Fitting a helical minibinder to an arginine-rich surface

A surface that mixes arginines with aromatic rings and exposed backbone poses an awkward chemical problem, because a binder has to cover the nonpolar parts while compensating the polar groups for the water they lose. The site considered here was such a surface, on a sequence from the retrovirus-related Pol polyprotein of Elysia marginata. Every structure and outcome described below was computed, and none was measured.

Target sequence: MSSAAGPRNQQLFLTDSYSGRRFLVDTGAQVSAVPASRFDRRSGPNDNPLQAANGTTIATYGSRNVSLCFNGRTYTARLIVADIRQPLLGADFSGSIIYW

The starting minibinder, 94 residues long: MSKEELIKIAEDLKERILALIKKLAKNEKAYNKARKVLEMLISDIKKGDADSEDVADVFEIIESYLNNISEEAFEELRELFSQLRDVVEKLQAQ

The predicted pose of the binder on its target:
Amino acid sequence: MSSAAGPRNQQLFLTDSYSGRRFLVDTGAQVSAVPASRFDRRSGPNDNPLQAANGTTIATYGSRNVSLCFNGRTYTARLIVADIRQPLLGADFSGSIIYW
Amino acid sequence: MSKEELIKIAEDLKERILALIKKLAKNEKAYNKARKVLEMLISDIKKGDADSEDVADVFEIIESYLNNISEEAFEELRELFSQLRDVVEKLQAQ
């Protein structure tokens, strides 16, 4: 797992007009993910955690397909529901929006 | 507007959302999953335990259970949830 942020790079964000969420675009990440809601957490974490760049594990609560709208275009994304604070678009999604 | 009137509006929206979900769900399992999370949200709204972010979260979850609905259906569902969010915001202002 890796971060898009670096010493010389500005972070790229896309705002989903349906939810208002700002997604960090991180082409070094293998997956796309959103913060778990309290409704997601009621079932408890599943047995498929993610691994953060610092080696710690991140609990997950499943995945879902959602509609997102970036710059007036609608996309479907598969998002892992996880104990994160920052919504994330990884390499699994970035190919469907742009050619990087 | 009174708390009782706002709760009545939330109940009316629940019924309208359920009717739409019933038309859109591909099978009874998907319908029941969507119904259950909506009922949890409405119960929390009536107890004063929900905010607008909870409404958005539940909309997203229900969209995923319905899976691959038409753009027209998506917008219809979005509008109903937008009205439910407005009710929640007014309840919180009291």

At the start, the binder's second helix lay against target R38, F39 and R42. Its third helix ran from that patch past target R21 to the strand carrying R64, V66 and S67, and its fourth reached target Y18. Each step made replacements in the best design so far, called the parent sequence, and was compared with it.

The first step, M40L+R78K, left the score essentially unchanged, and the parent sequence stayed. In the second helix, binder M40 had rested on target F39 and R42, whereas the shorter leucine reached only R42. In the fourth, lysine lay against target Y18 as arginine had. Both replacements preserved the general character of the side chain.

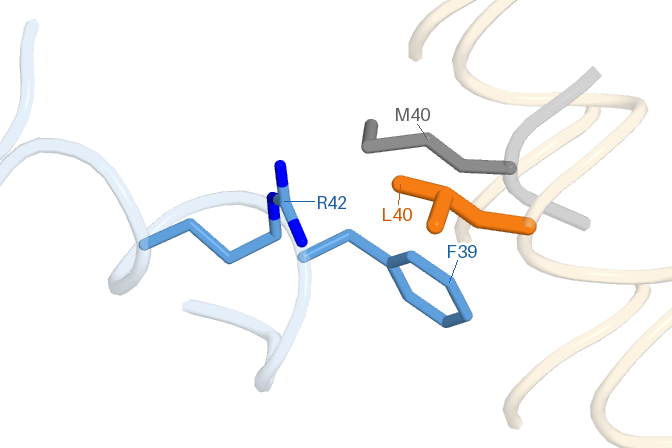
M40L beside target F39 and R42, with the old side chain in gray, the new one in orange and target residues in blue. In every panel, a dashed line is a polar contact in that particular model; the description keeps to bonds found in a majority of the models.

E63K was predicted to bind more weakly and was discarded. Binder E63, in the third helix, had fitted against target V66 and S67, hydrogen bonding to the serine's backbone and side chain. Lysine, which cannot accept such bonds, only grazed S67. Nearby, binder E60 lost its salt bridges to target R21 and R64 and its contact with V66.

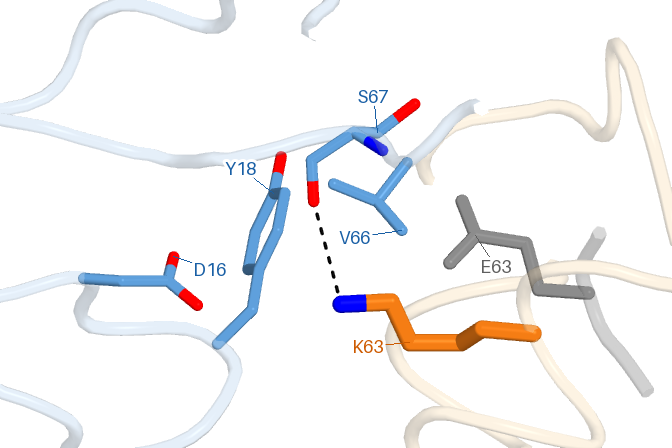
E63K with target D16, Y18, V66 and S67.

V58T+F74L was far inferior by the score. Binder V58 had provided a nonpolar contact for target F39, and binder F74 had leaned on target Y18 and S67. The variant could not be placed reliably on the target, so neither replacement could be singled out.

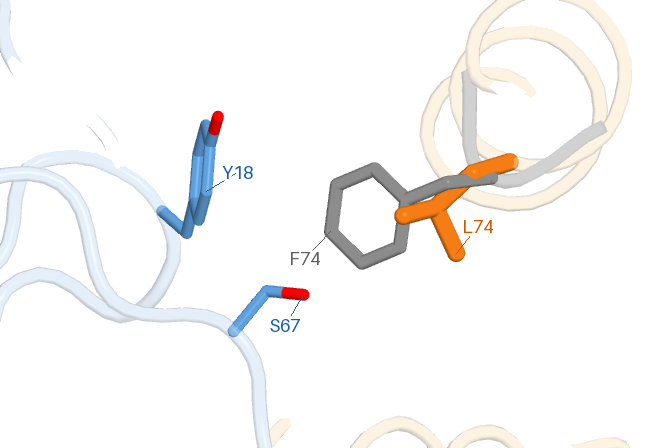
F74L with target Y18 and S67.

D57Q was expected to reduce affinity. Glutamine at this third-helix position still touched target S37 but gave up the aspartate's salt bridge to target R21. Binder I61 gained contact with target R64, which apparently did not make up for the missing charge.

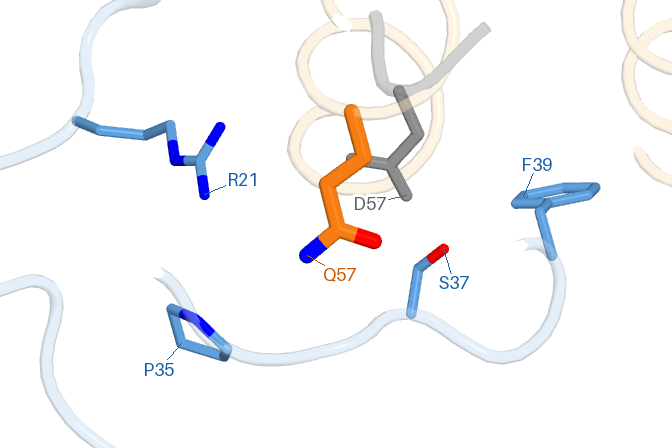
D57Q among target R21, P35, S37 and F39.

With I61D+N67F, predicted binding became much weaker. Binder I61 had only skimmed the target. Aspartate there formed a salt bridge with target R64 but also sat near the negative target D40. Binder D57 approached that same acid and lost its bridge to target R21, which paired with binder E53 instead. Crowded negative charges were a plausible cause, although the loop replacement N67F, with no lasting contact before or after, was not tested separately.

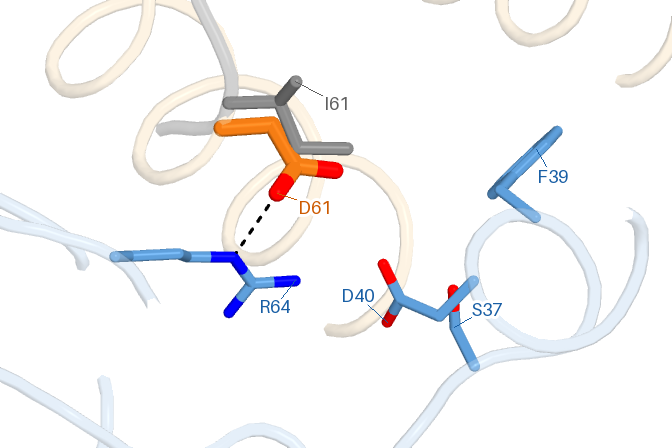
I61D with target S37, F39, D40 and R64.

The next step, D44Q+S64Q, was also far inferior by the score. It removed the second-helix charge that had paired with target R38 and enlarged a small third-helix residue lying against target R64. No dependable arrangement of the complex emerged to show what either glutamine did.

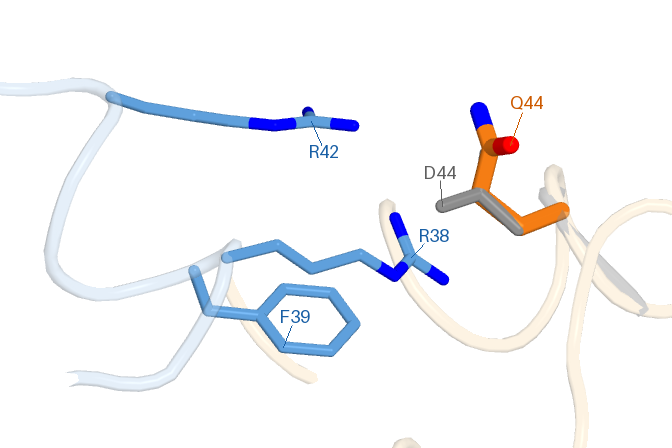
D44Q, overlaid on the earlier design's pose, with target R38, F39 and R42.

F74I made no appreciable difference to predicted affinity and was not adopted. Isoleucine lost the ring's contact with target Y18 and scarcely reached S67, while binder I61 settled against target D40. An aromatic ring thus seemed dispensable at this fourth-helix position.

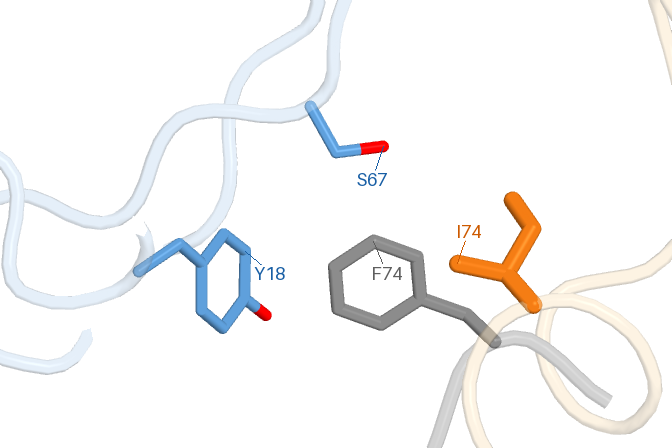
F74I beside target Y18 and S67.

D44N+E63K was expected to reduce affinity sharply. The acids that had engaged target R38 and S67 were both gone, and the binder's placement became uncertain. Because E63K alone had cost less in the same parent sequence, neutralizing binder D44 probably added to the damage.

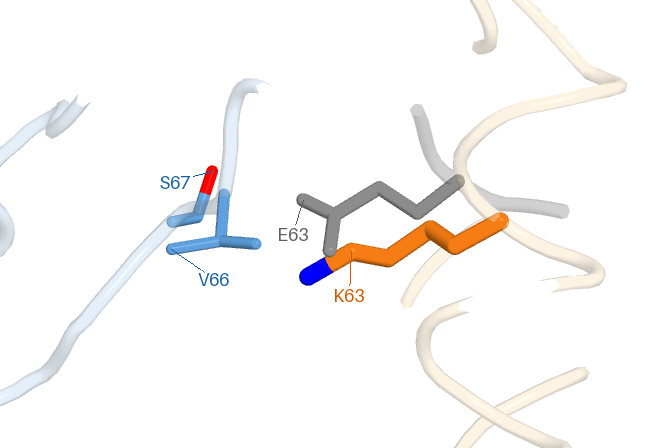
E63K beside target V66 and S67.

D54A+E63F was predicted to bind far more weakly. In the third helix, D54 had paired with target R38 and touched F39, but alanine hardly reached either. Phenylalanine still covered target V66 and S67, without the glutamate's hydrogen bonds. Polar interactions were therefore lost at both positions, and their shares of the cost could not be separated.

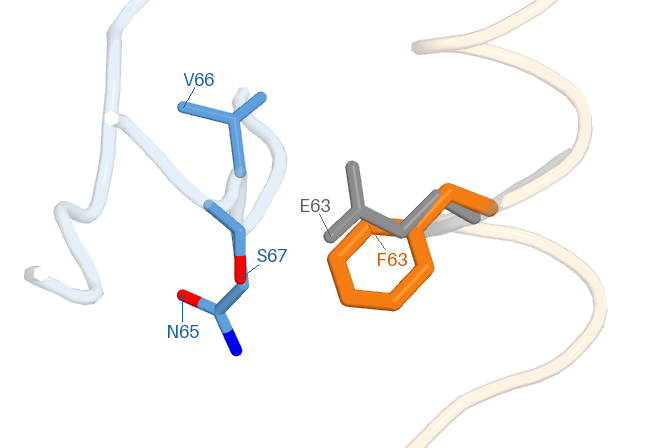
E63F against target N65, V66 and S67.

D54K+E63D was inferior by the score. Lysine put a positive charge beside target R38, where there had been a salt bridge. Aspartate kept the charge at binder position 63 but seemed too short to hydrogen bond to target S67. Binder V58 also left target F39, and new contacts from binder E53 to target R21 and from binder F59 to target Y18 and S19 did not offset the losses.

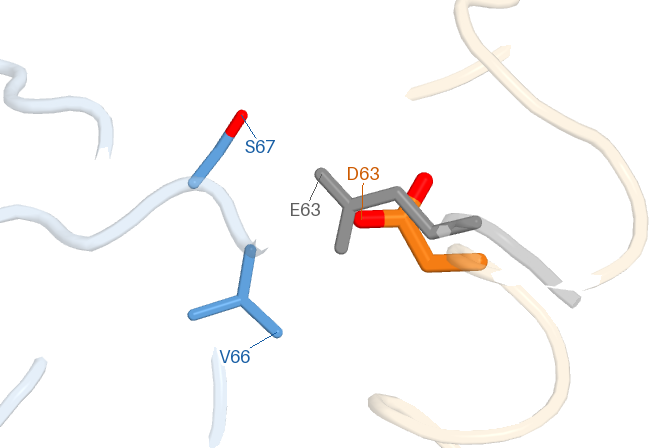
E63D with target V66 and S67.

For D57Y, the prediction was again weaker binding. Tyrosine spread over target R21, P35 and S37 and hydrogen bonded to the P35 backbone, but the salt bridge to R21 disappeared. Together with D57Q, this suggested that negative charge mattered more here than added contact. The starting design remained the parent sequence.

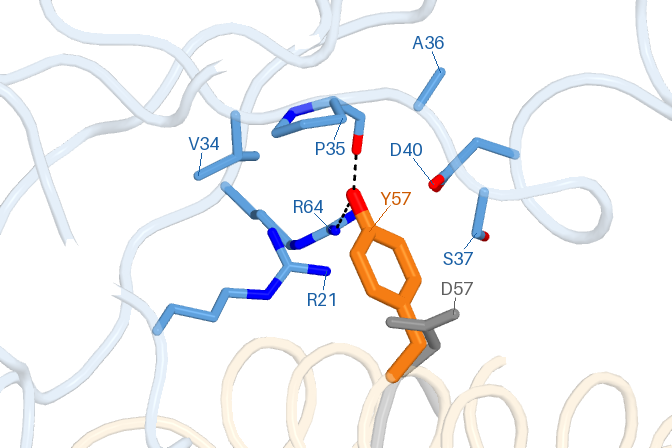
D57Y with nearby target residues, including R21, P35 and S37.

M40R+R78H was predicted to bind more tightly and became the parent sequence. Histidine stayed against target Y18 and added a hydrogen bond to its backbone. Arginine, like methionine, lay along target F39 and R42, though it brought a positive charge close to R42. The new hydrogen bond may have outweighed that repulsion, but neither replacement was tried alone.

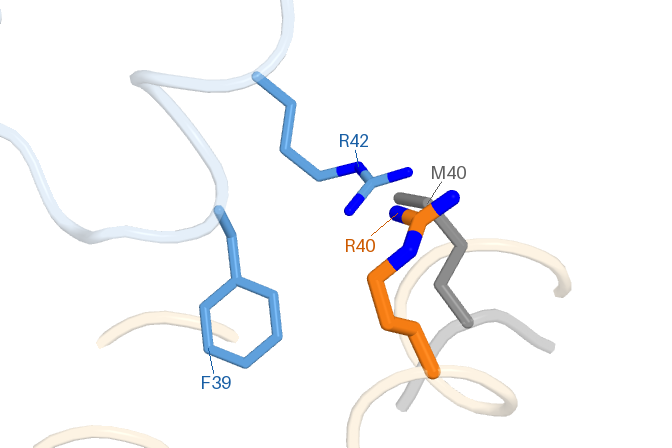
M40R alongside target F39 and R42.

E60G was expected to enhance affinity and was carried forward. In the third helix, E60 had formed salt bridges with target R21 and R64, but it also lay near the acidic target D16. Glycine made almost no contact, yet binder E53 now paired with target R21, binder I61 met target R64, and binder S64 hydrogen bonded to the backbone of target N65. Removing the side chain may have relieved repulsion and let the helix seat better, even though glycine usually destabilizes helices.

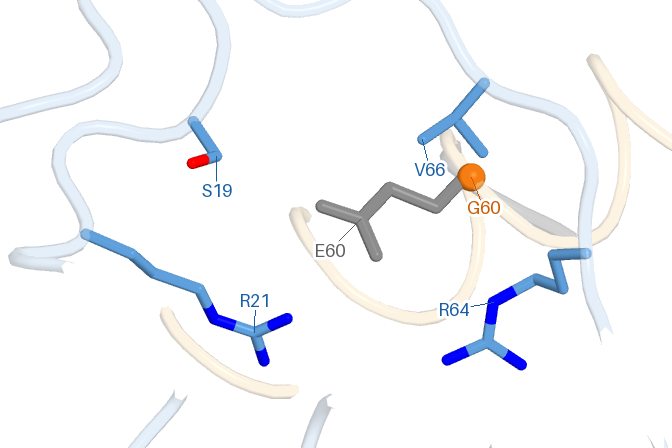
E60G with target S19, R21, R64 and V66.

E63K, applied to this new parent sequence, was far inferior by the score. Lysine made no persistent contact, so the hydrogen bonds to target S67 vanished, as did the recently gained contacts of binder I61 and S64. The glutamate appeared to help hold this whole stretch of helix against the target strand.

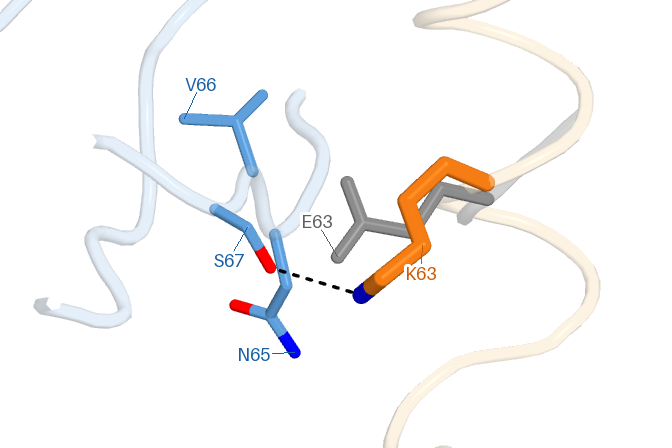
E63K near target N65, V66 and S67.

I61V+E63S was predicted to bind much more weakly. Both side chains became shorter: valine only brushed target R64, on which isoleucine had rested, and serine lost hold of target V66 and S67. Binder V37 also left target F39, and binder S64 lost its bond to target N65. This fitted the earlier results at position 63, though valine may have contributed.

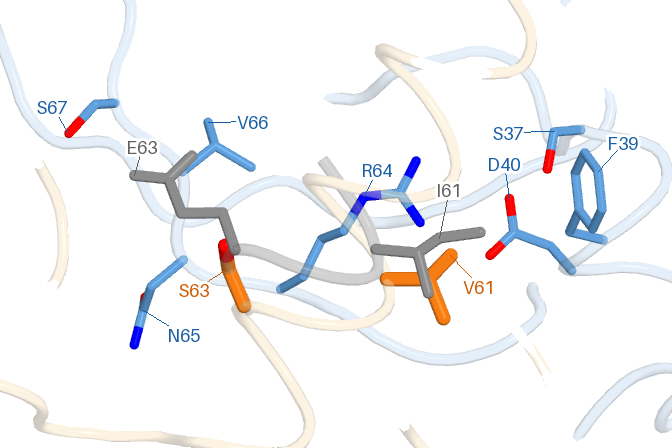
I61V+E63S with target residues including D40, R64, V66 and S67.

A56I+S64D was superior by the score, and both replacements entered the parent sequence. In the third helix, alanine had hardly reached target S19 and R21, whereas the larger isoleucine fitted against both. Aspartate preserved the serine's contact with target R64 and its bond to the N65 backbone. Better filling and an acid near an arginine were both plausible benefits, although no salt bridge to R64 appeared and neither effect was isolated.

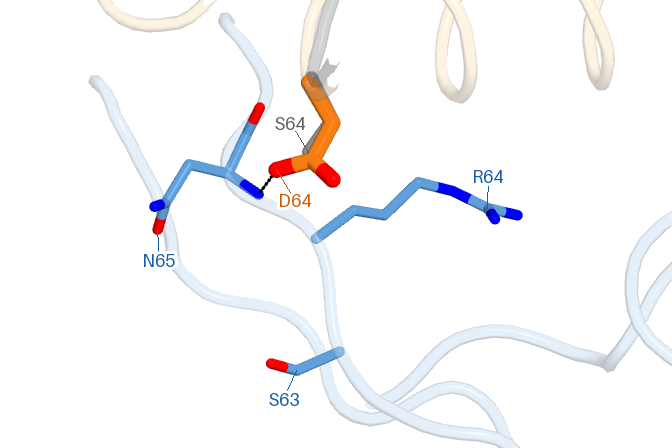
S64D beside target S63, R64 and N65.

R40D+E63L was expected to reduce affinity greatly and was rejected. Aspartate at binder position 40 exchanged repulsion from target R38 and R42 for a salt bridge with R42, but lost the long side chain's contact with F39. Leucine kept none of the glutamate's interactions with target V66 and S67. Binder D64 gained a salt bridge to target R78, yet the new charge pairs evidently did not cover the losses.

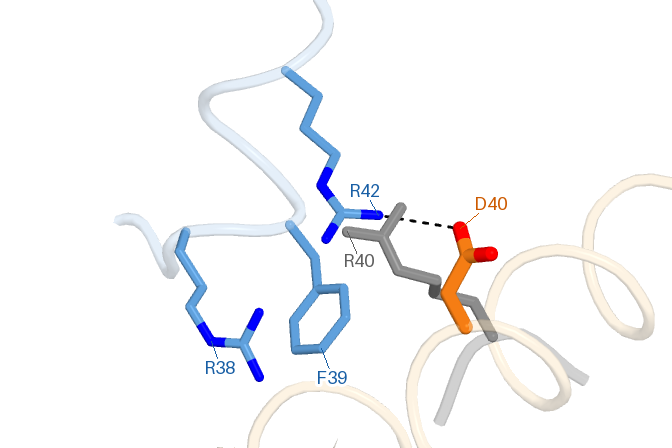
R40D with target R38, F39 and R42.

The best design overall carried M40R+A56I+E60G+S64D+R78H. It was far superior to the start by the score, and its interface was predicted with confidence.

Its sequence: MSKEELIKIAEDLKERILALIKKLAKNEKAYNKARKVLERLISDIKKGDADSEDVIDVFGIIEDYLNNISEEAFEELHELFSQLRDVVEKLQAQ

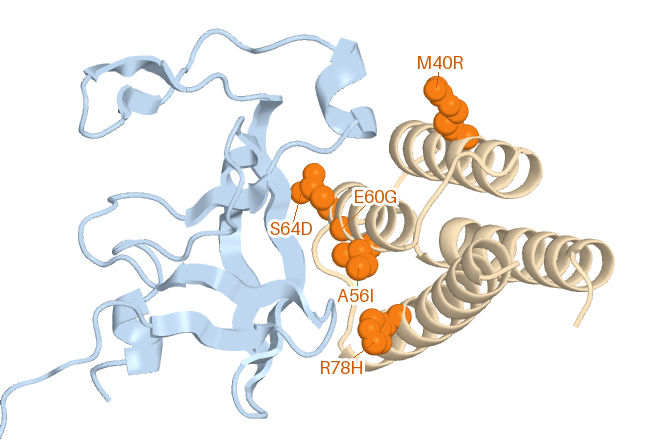
The whole final complex, with the target in pale blue, the binder in pale orange and side chains that differ from the start as orange spheres.

The predictions favored a binder whose third helix carried most of the interface, with acids in specific places. The clearest preference was for glutamate at binder position 63, long enough to hydrogen bond to target S67; every variant that replaced it fared worse. Aspartate at binder position 57 was preferred opposite target R21, which binder E53 also engaged. Binder D44 and D54 paired with target R38, although the evidence for them came from combined replacements.

Around these acids, the favored design covered target F39 with nonpolar V37 and V58 and a long side chain at position 40. It met target Y18 with a hydrogen-bonding histidine at 78 and a hydrophobic residue at 74, where isoleucine scored about as well as phenylalanine. Glycine was preferred to glutamate at binder position 60, and isoleucine at 56 with aspartate at 64 was favored as a pair. The predictions argued against neutralizing or reversing the key acids, trading their polar bonds for bulk, or placing negative charge near target D16 and D40, even where it could also reach an arginine.